Mutations in a nanobody against an EthD family reductase

The target was an EthD family reductase from Sphingomonadales: MATISVIYPQGEQAEFDFEYYQSQHLPLLTQRWGPMLAGVEALRGTATPDGREAPYLAIALLRFTSIEALKAATGGEHAAEIFADIPKFTNVRPIVQINEQVPYPARPRGLSA

The starting nanobody, numbered sequentially along its chain, was: QVKLEESGGGLVQAGRSLRLSCAASEHTWNGWLMGWFRQAPGKERESVAVIITVFGITSYADSVKGRFTISRDNAKKTLYLQMNSLKPEDTAVYYCAALDLRRREYDSWGQGTQVTVSS

All structures and binding effects described here were computed, and none was measured.

The first variant, R104H in CDR3, was predicted to weaken binding severely. Arg104 had formed a salt bridge with target Glu15 and lain against Pro87, Thr90 and Asn91, whereas the histidine variant could not be placed reliably. Histidine is shorter and mostly uncharged, so it probably could not sustain that bridge.

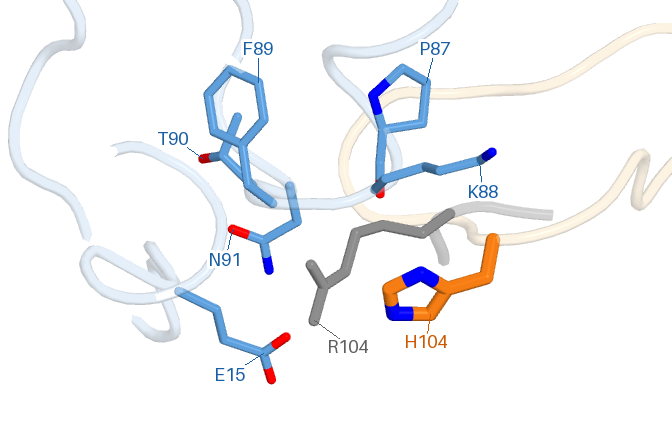
R104H overlaid on the parent pose near target Glu15, Pro87, Thr90 and Asn91, with the old side chain gray, the new one orange and target residues blue. Dashes in these pictures mark polar contacts in a single prediction; a bond that most other predictions lack is treated as absent in the text.

With I52V in CDR2, predicted affinity increased. Valine kept isoleucine's contacts with target Ala80 and Phe83 but gave up Ala84. Meanwhile, the binder's Arg104 traded its packing against target Pro87 for contact with Phe89 and hydrogen bonds to the backbone of Pro87 and Lys88. The smaller side chain may have let the nanobody settle better against this helix. This variant became the parent sequence, the basis for subsequent mutations and comparisons.

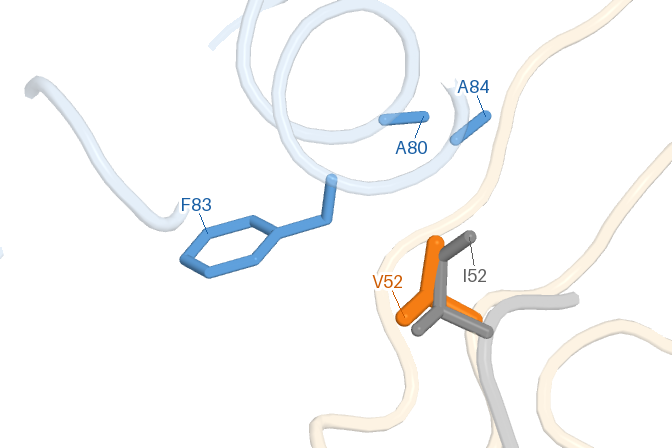
I52V beside target Ala80, Phe83 and Ala84.

L33Y in CDR1 was predicted to destabilize the complex greatly. Tyrosine met target Ala84 just as leucine had, while the binder's Arg104 lost touch with target Phe89. A bulky ring may fit poorly so close to the helix, though the contacts hardly explain so large an effect.

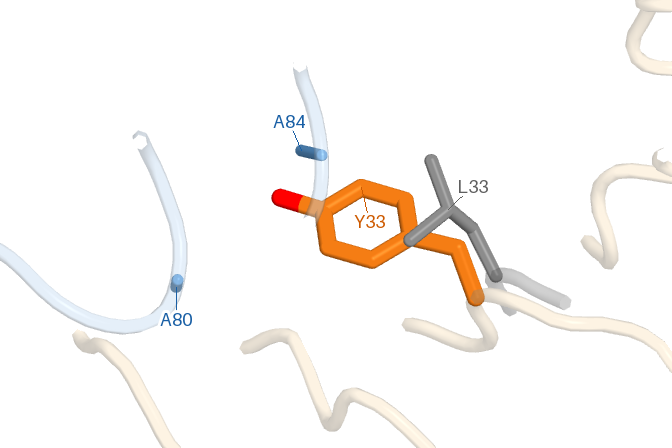
L33Y with target Ala80 and Ala84.

The CDR3 mutation L99I was computed to be highly unfavorable. Both isomers rested against target Pro87. Elsewhere, the binder's Arg104 regained contact with that proline, and its Leu101 lost target Val92. Branching nearer the backbone may have disturbed the loop, suggesting that shape mattered here as well as hydrophobicity.

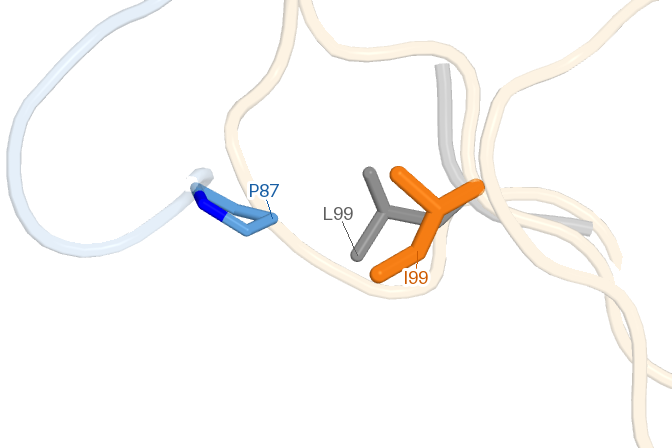
L99I next to target Pro87.

Combining W32Y in CDR1 with L101R in CDR3 sharply decreased predicted affinity, and no dependable binding mode emerged. Trp32 had hydrogen-bonded to the backbone of target Phe83 and contacted Phe83, Ile86, Pro87, Arg93 and Pro94. Leu101 had covered an overlapping patch of target Ile86, Pro87, Asn91, Val92 and Arg93. This variant alone could not show which mutation was responsible.

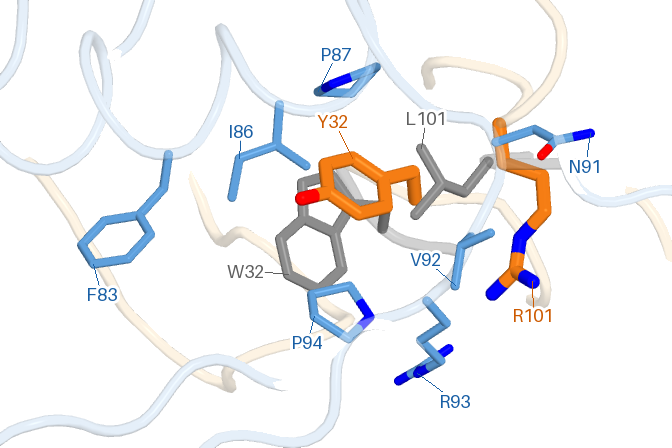
W32Y and L101R among target Phe83, Ile86, Pro87 and Asn91 through Pro94.

W32Y by itself left predicted binding essentially unchanged. Tyrosine preserved the hydrogen bond to target Phe83 and the contacts with Phe83, Ile86 and Pro87, but fell short of Arg93 and Pro94. The binder's Arg102 gained a hydrogen bond to the backbone of target Asn91. Another aromatic donor apparently sufficed, which cast suspicion on L101R in the preceding pair. The parent sequence kept tryptophan.

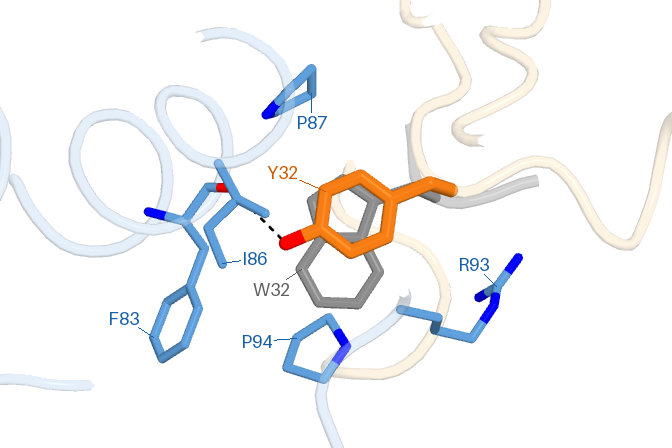
W32Y with target Phe83, Ile86, Pro87, Arg93 and Pro94.

Together, S59A in CDR2 and R104I were predicted to weaken binding drastically, leaving the docking uncertain. Ser59 had only grazed target Ala80, while Arg104 had supplied the Glu15 salt bridge and the backbone hydrogen bonds to target Pro87 and Lys88. An isoleucine side chain can make none of these, so R104I was the likelier cause, although it was not isolated.

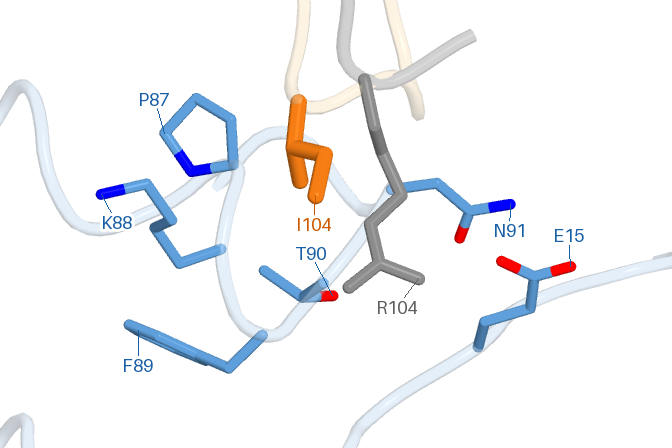
R104I superimposed on the parent pose near target Glu15 and Pro87 through Asn91.

Predicted affinity decreased with R102N in CDR3. Arginine had reached out to hydrogen-bond with the backbone of target Glu12, whereas the shorter asparagine merely brushed target Asn91. Losing that bond plausibly accounted for the cost in this parent sequence.

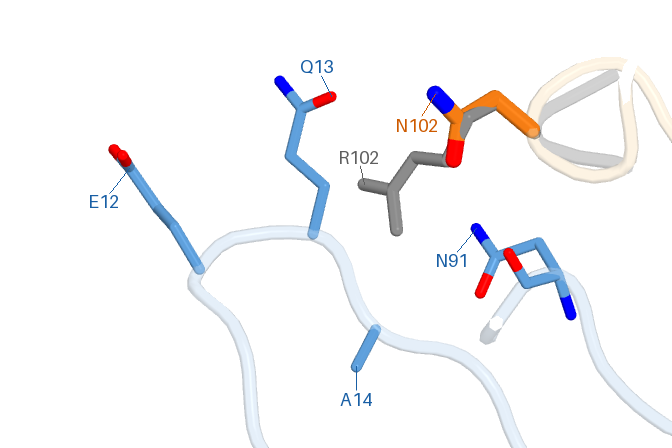
R102N with target Glu12, Gln13, Ala14 and Asn91.

L101R alone was predicted to destabilize the complex severely, and its placement was unreliable. Leucine had occupied the largely nonpolar patch around target Ile86, Pro87 and Val92, next to Arg93. Arginine presumably brought too much length there, along with a positive charge beside another. This mutation was enough to explain the result of its earlier pairing with W32Y.

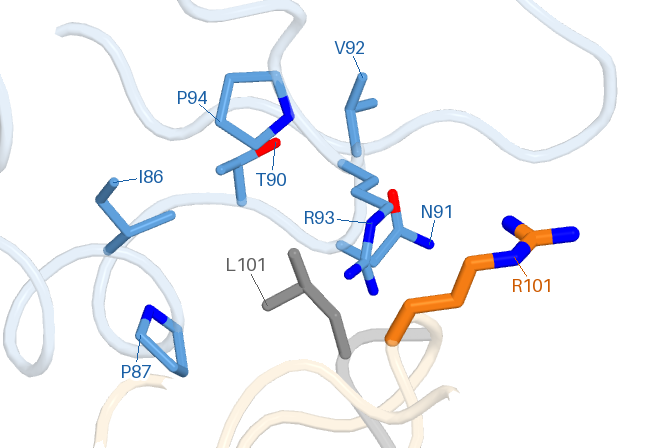
L101R overlaid on the parent pose near target Ile86, Pro87, Val92 and Arg93.

I57F in CDR2 was predicted to strengthen binding. Phenylalanine retained isoleucine's contacts with target Ala79, Ala80 and Phe83 and extended to Thr74. The small alanines probably left room for a broad ring to bury more of the helical surface. The mutation joined I52V in the parent sequence.

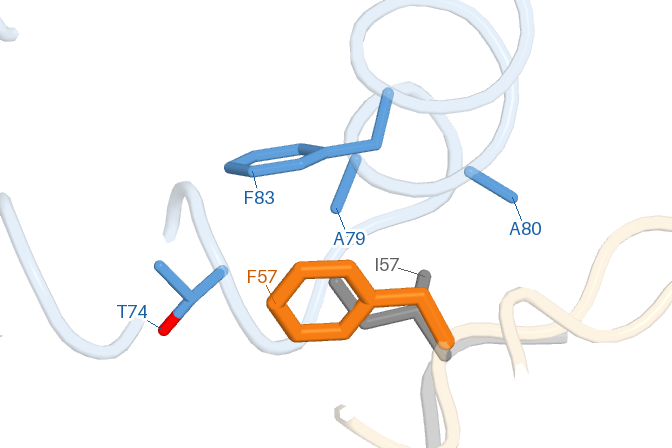
I57F against target Thr74, Ala79, Ala80 and Phe83.

The pair V54P in CDR2 and L101I was computed to be favorable. Proline, like valine before it, only skimmed target Arg93. Ile101 kept target Pro87, Asn91, Val92 and Arg93, but both it and the binder's Trp32 lost Ile86. These contacts do not explain the gain. Proline may have stiffened its loop, or isoleucine may have fitted more snugly, but neither was tested alone. Both entered the parent sequence.

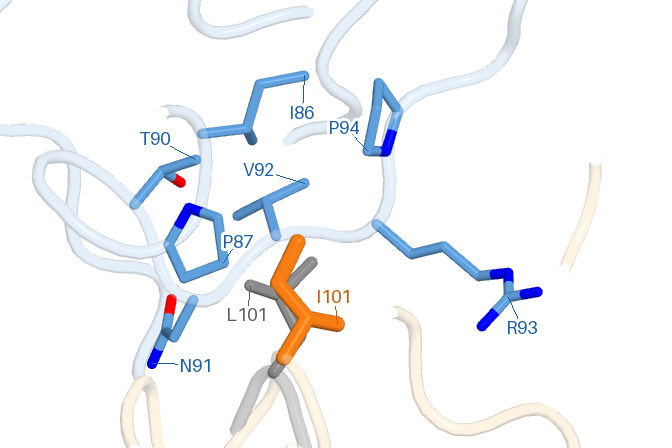
L101I with target Ile86, Pro87, Asn91, Val92 and Arg93.

P54Y with I101T brought a large decrease in predicted affinity. Tyr54 stayed peripheral, making glancing contact with target Arg93 and Val96. Thr101 held on to target Asn91 but lost Pro87, Val92 and Arg93. A smaller, more polar residue probably left that patch poorly covered, although removing the proline could also have contributed.

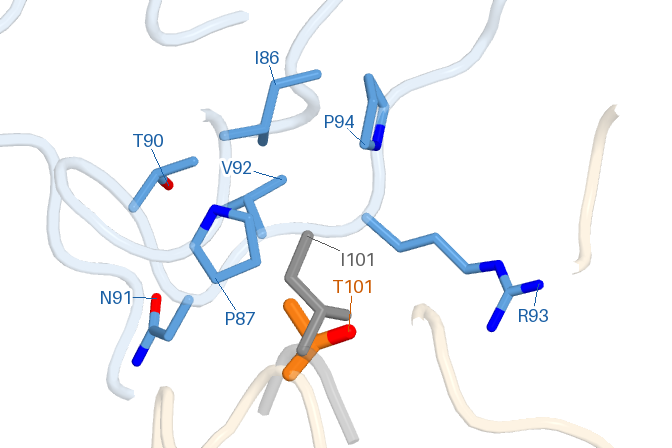
I101T with target Pro87, Asn91, Val92 and Arg93.

G31K in CDR1, combined with F57S, was predicted to weaken binding. Lys31, like glycine, remained at the fringe of target Arg93. Ser57 hydrogen-bonded to the backbone of target Thr74 and still met Ala79 and Ala80, but lost Phe83. The binder's framework Lys65 also lost a salt bridge with target Glu77. New contacts from binder Trp32 to target Ile86, and from binder Pro54 to target Phe83 and Val96, evidently did not compensate. The missing ring was a plausible cause, but the mutations were not separated.

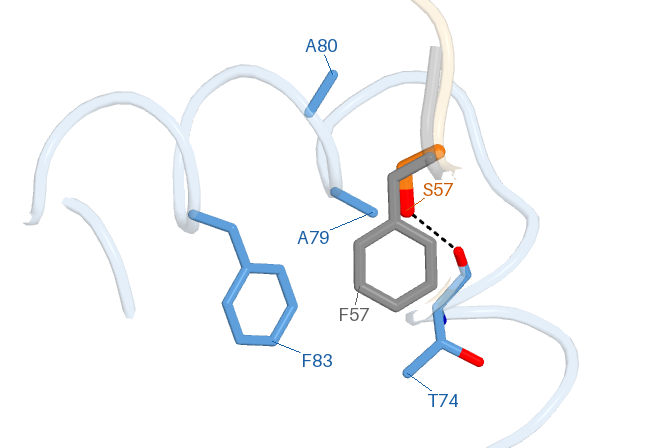
F57S beside target Thr74, Ala79, Ala80 and Phe83.

W32V was computed to be strongly unfavorable. Valine lost tryptophan's hydrogen bond and its packing with target Phe83, Pro87 and Pro94, and scarcely reached Arg93. In CDR3, Ile101 lost target Arg93 and Arg104 lost its backbone hydrogen bonds, although Arg102 recovered its bond to target Glu12. Since tyrosine had been tolerated, position 32 appeared to need a large ring that could donate a hydrogen bond.

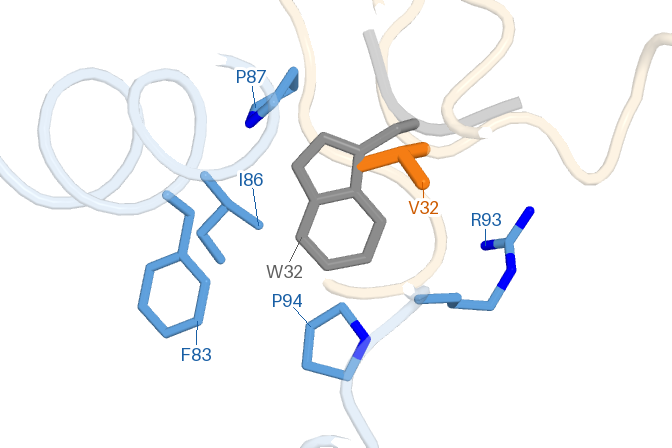
W32V with target Phe83, Ile86, Pro87, Arg93 and Pro94.

For R104W, predicted affinity fell steeply, and no convincing arrangement of the complex was found. Tryptophan offers bulk and a hydrogen-bond donor, but no charge for target Glu15. Like histidine and isoleucine, it probably could not imitate arginine in bridging that glutamate and the target backbone at Pro87 and Lys88.

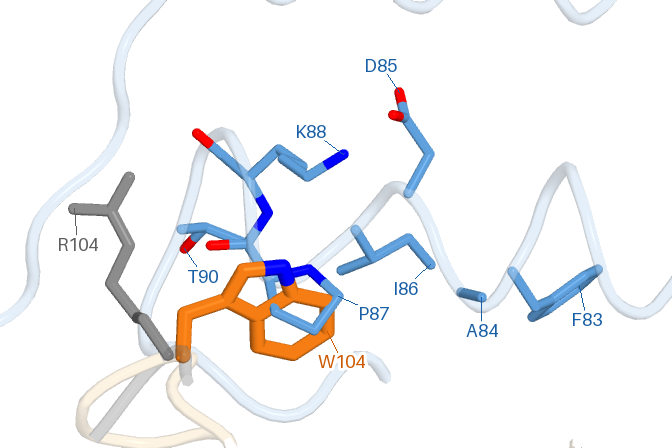
R104W overlaid on the parent pose near target Phe83 through Lys88 and Thr90.

R102T was computed to be roughly neutral and was not retained. In this parent sequence, Arg102 no longer bonded to target Glu12 and only brushed Asn91, as did threonine. That may explain the contrast with R102N, since there was now little to lose.

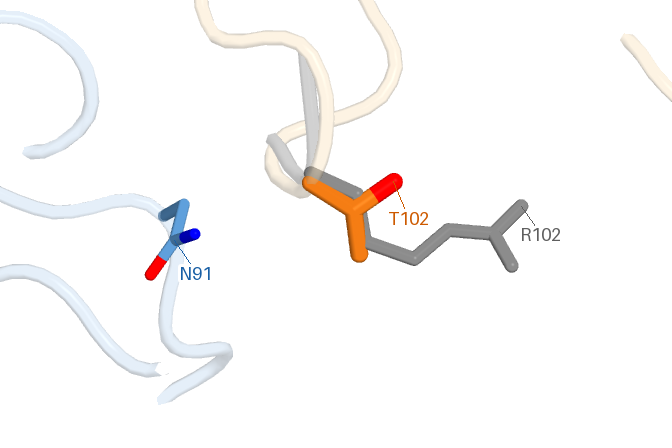
R102T near target Asn91.

L99H was predicted to destabilize the complex substantially. Histidine still met target Pro87, while the binder's Arg104 lost target Phe89 and its Gly31 gained a backbone hydrogen bond to target Arg93. These small shifts account poorly for the result, but together with L99I it suggested a snug site suited to leucine's shape.

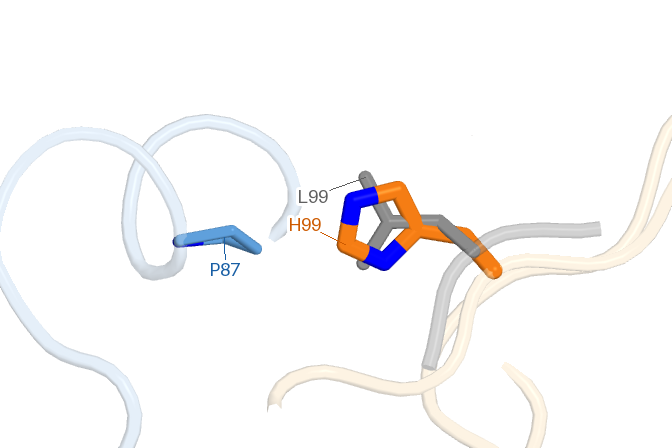
L99H against target Pro87.

S59A alone made no appreciable difference to predicted binding, and the parent sequence kept serine. Serine had lightly touched target Glu77 and Ala80, and alanine grazed only Ala80. The hydroxyl seemed dispensable, supporting R104I as the source of the loss when the two were combined.

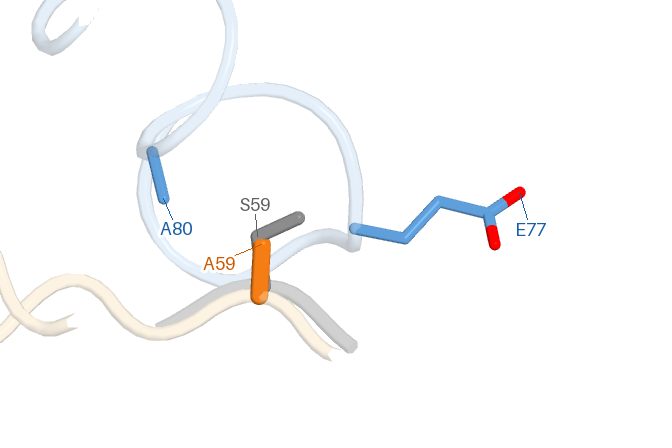
S59A near target Glu77 and Ala80.

The best design carried I52V, V54P, I57F and L101I, and was predicted to bind far more strongly than the starting nanobody, with a confidently modelled interface. Its sequence was: QVKLEESGGGLVQAGRSLRLSCAASEHTWNGWLMGWFRQAPGKERESVAVIVTPFGFTSYADSVKGRFTISRDNAKKTLYLQMNSLKPEDTAVYYCAALDIRRREYDSWGQGTQVTVSS

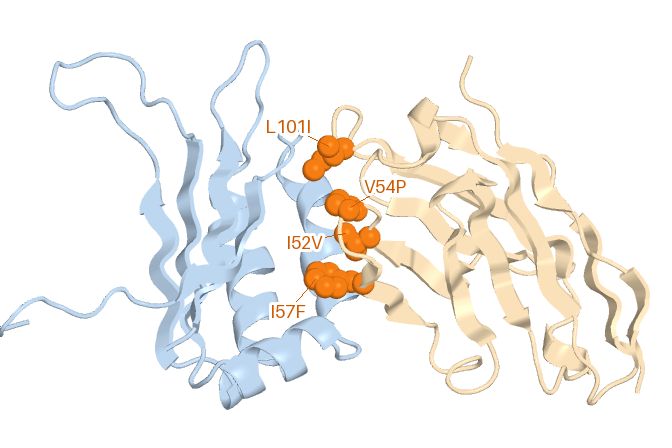
The final complex, with the target pale blue, the binder pale orange and side chains that differ from the start shown as orange spheres.

Overall, the predictions favored nonpolar coverage of the target surface around Phe83 and Pro87, anchored by a few polar bonds. At binder position 104 they favored arginine, linking target Glu15 to the backbone of Pro87 and Lys88. Position 32 called for tryptophan or tyrosine, able to hydrogen-bond to the backbone of target Phe83. Position 101 suited leucine or isoleucine beside target Pro87 and Val92, while positions 33 and 99 preferred leucine to the alternatives tried. Along target Thr74 to Phe83, the preference was for compact valine at binder position 52 and broad phenylalanine at 57. Pro54 was favorable in combination with Ile101, position 59 tolerated alanine, and Arg102 seemed to matter only when it reached target Glu12. The predictions argued against replacing Arg104, removing the ring at 32, enlarging Leu33, reshaping Leu99 or putting a positive charge at 101, and less conclusively against small polar residues at 57 and 101.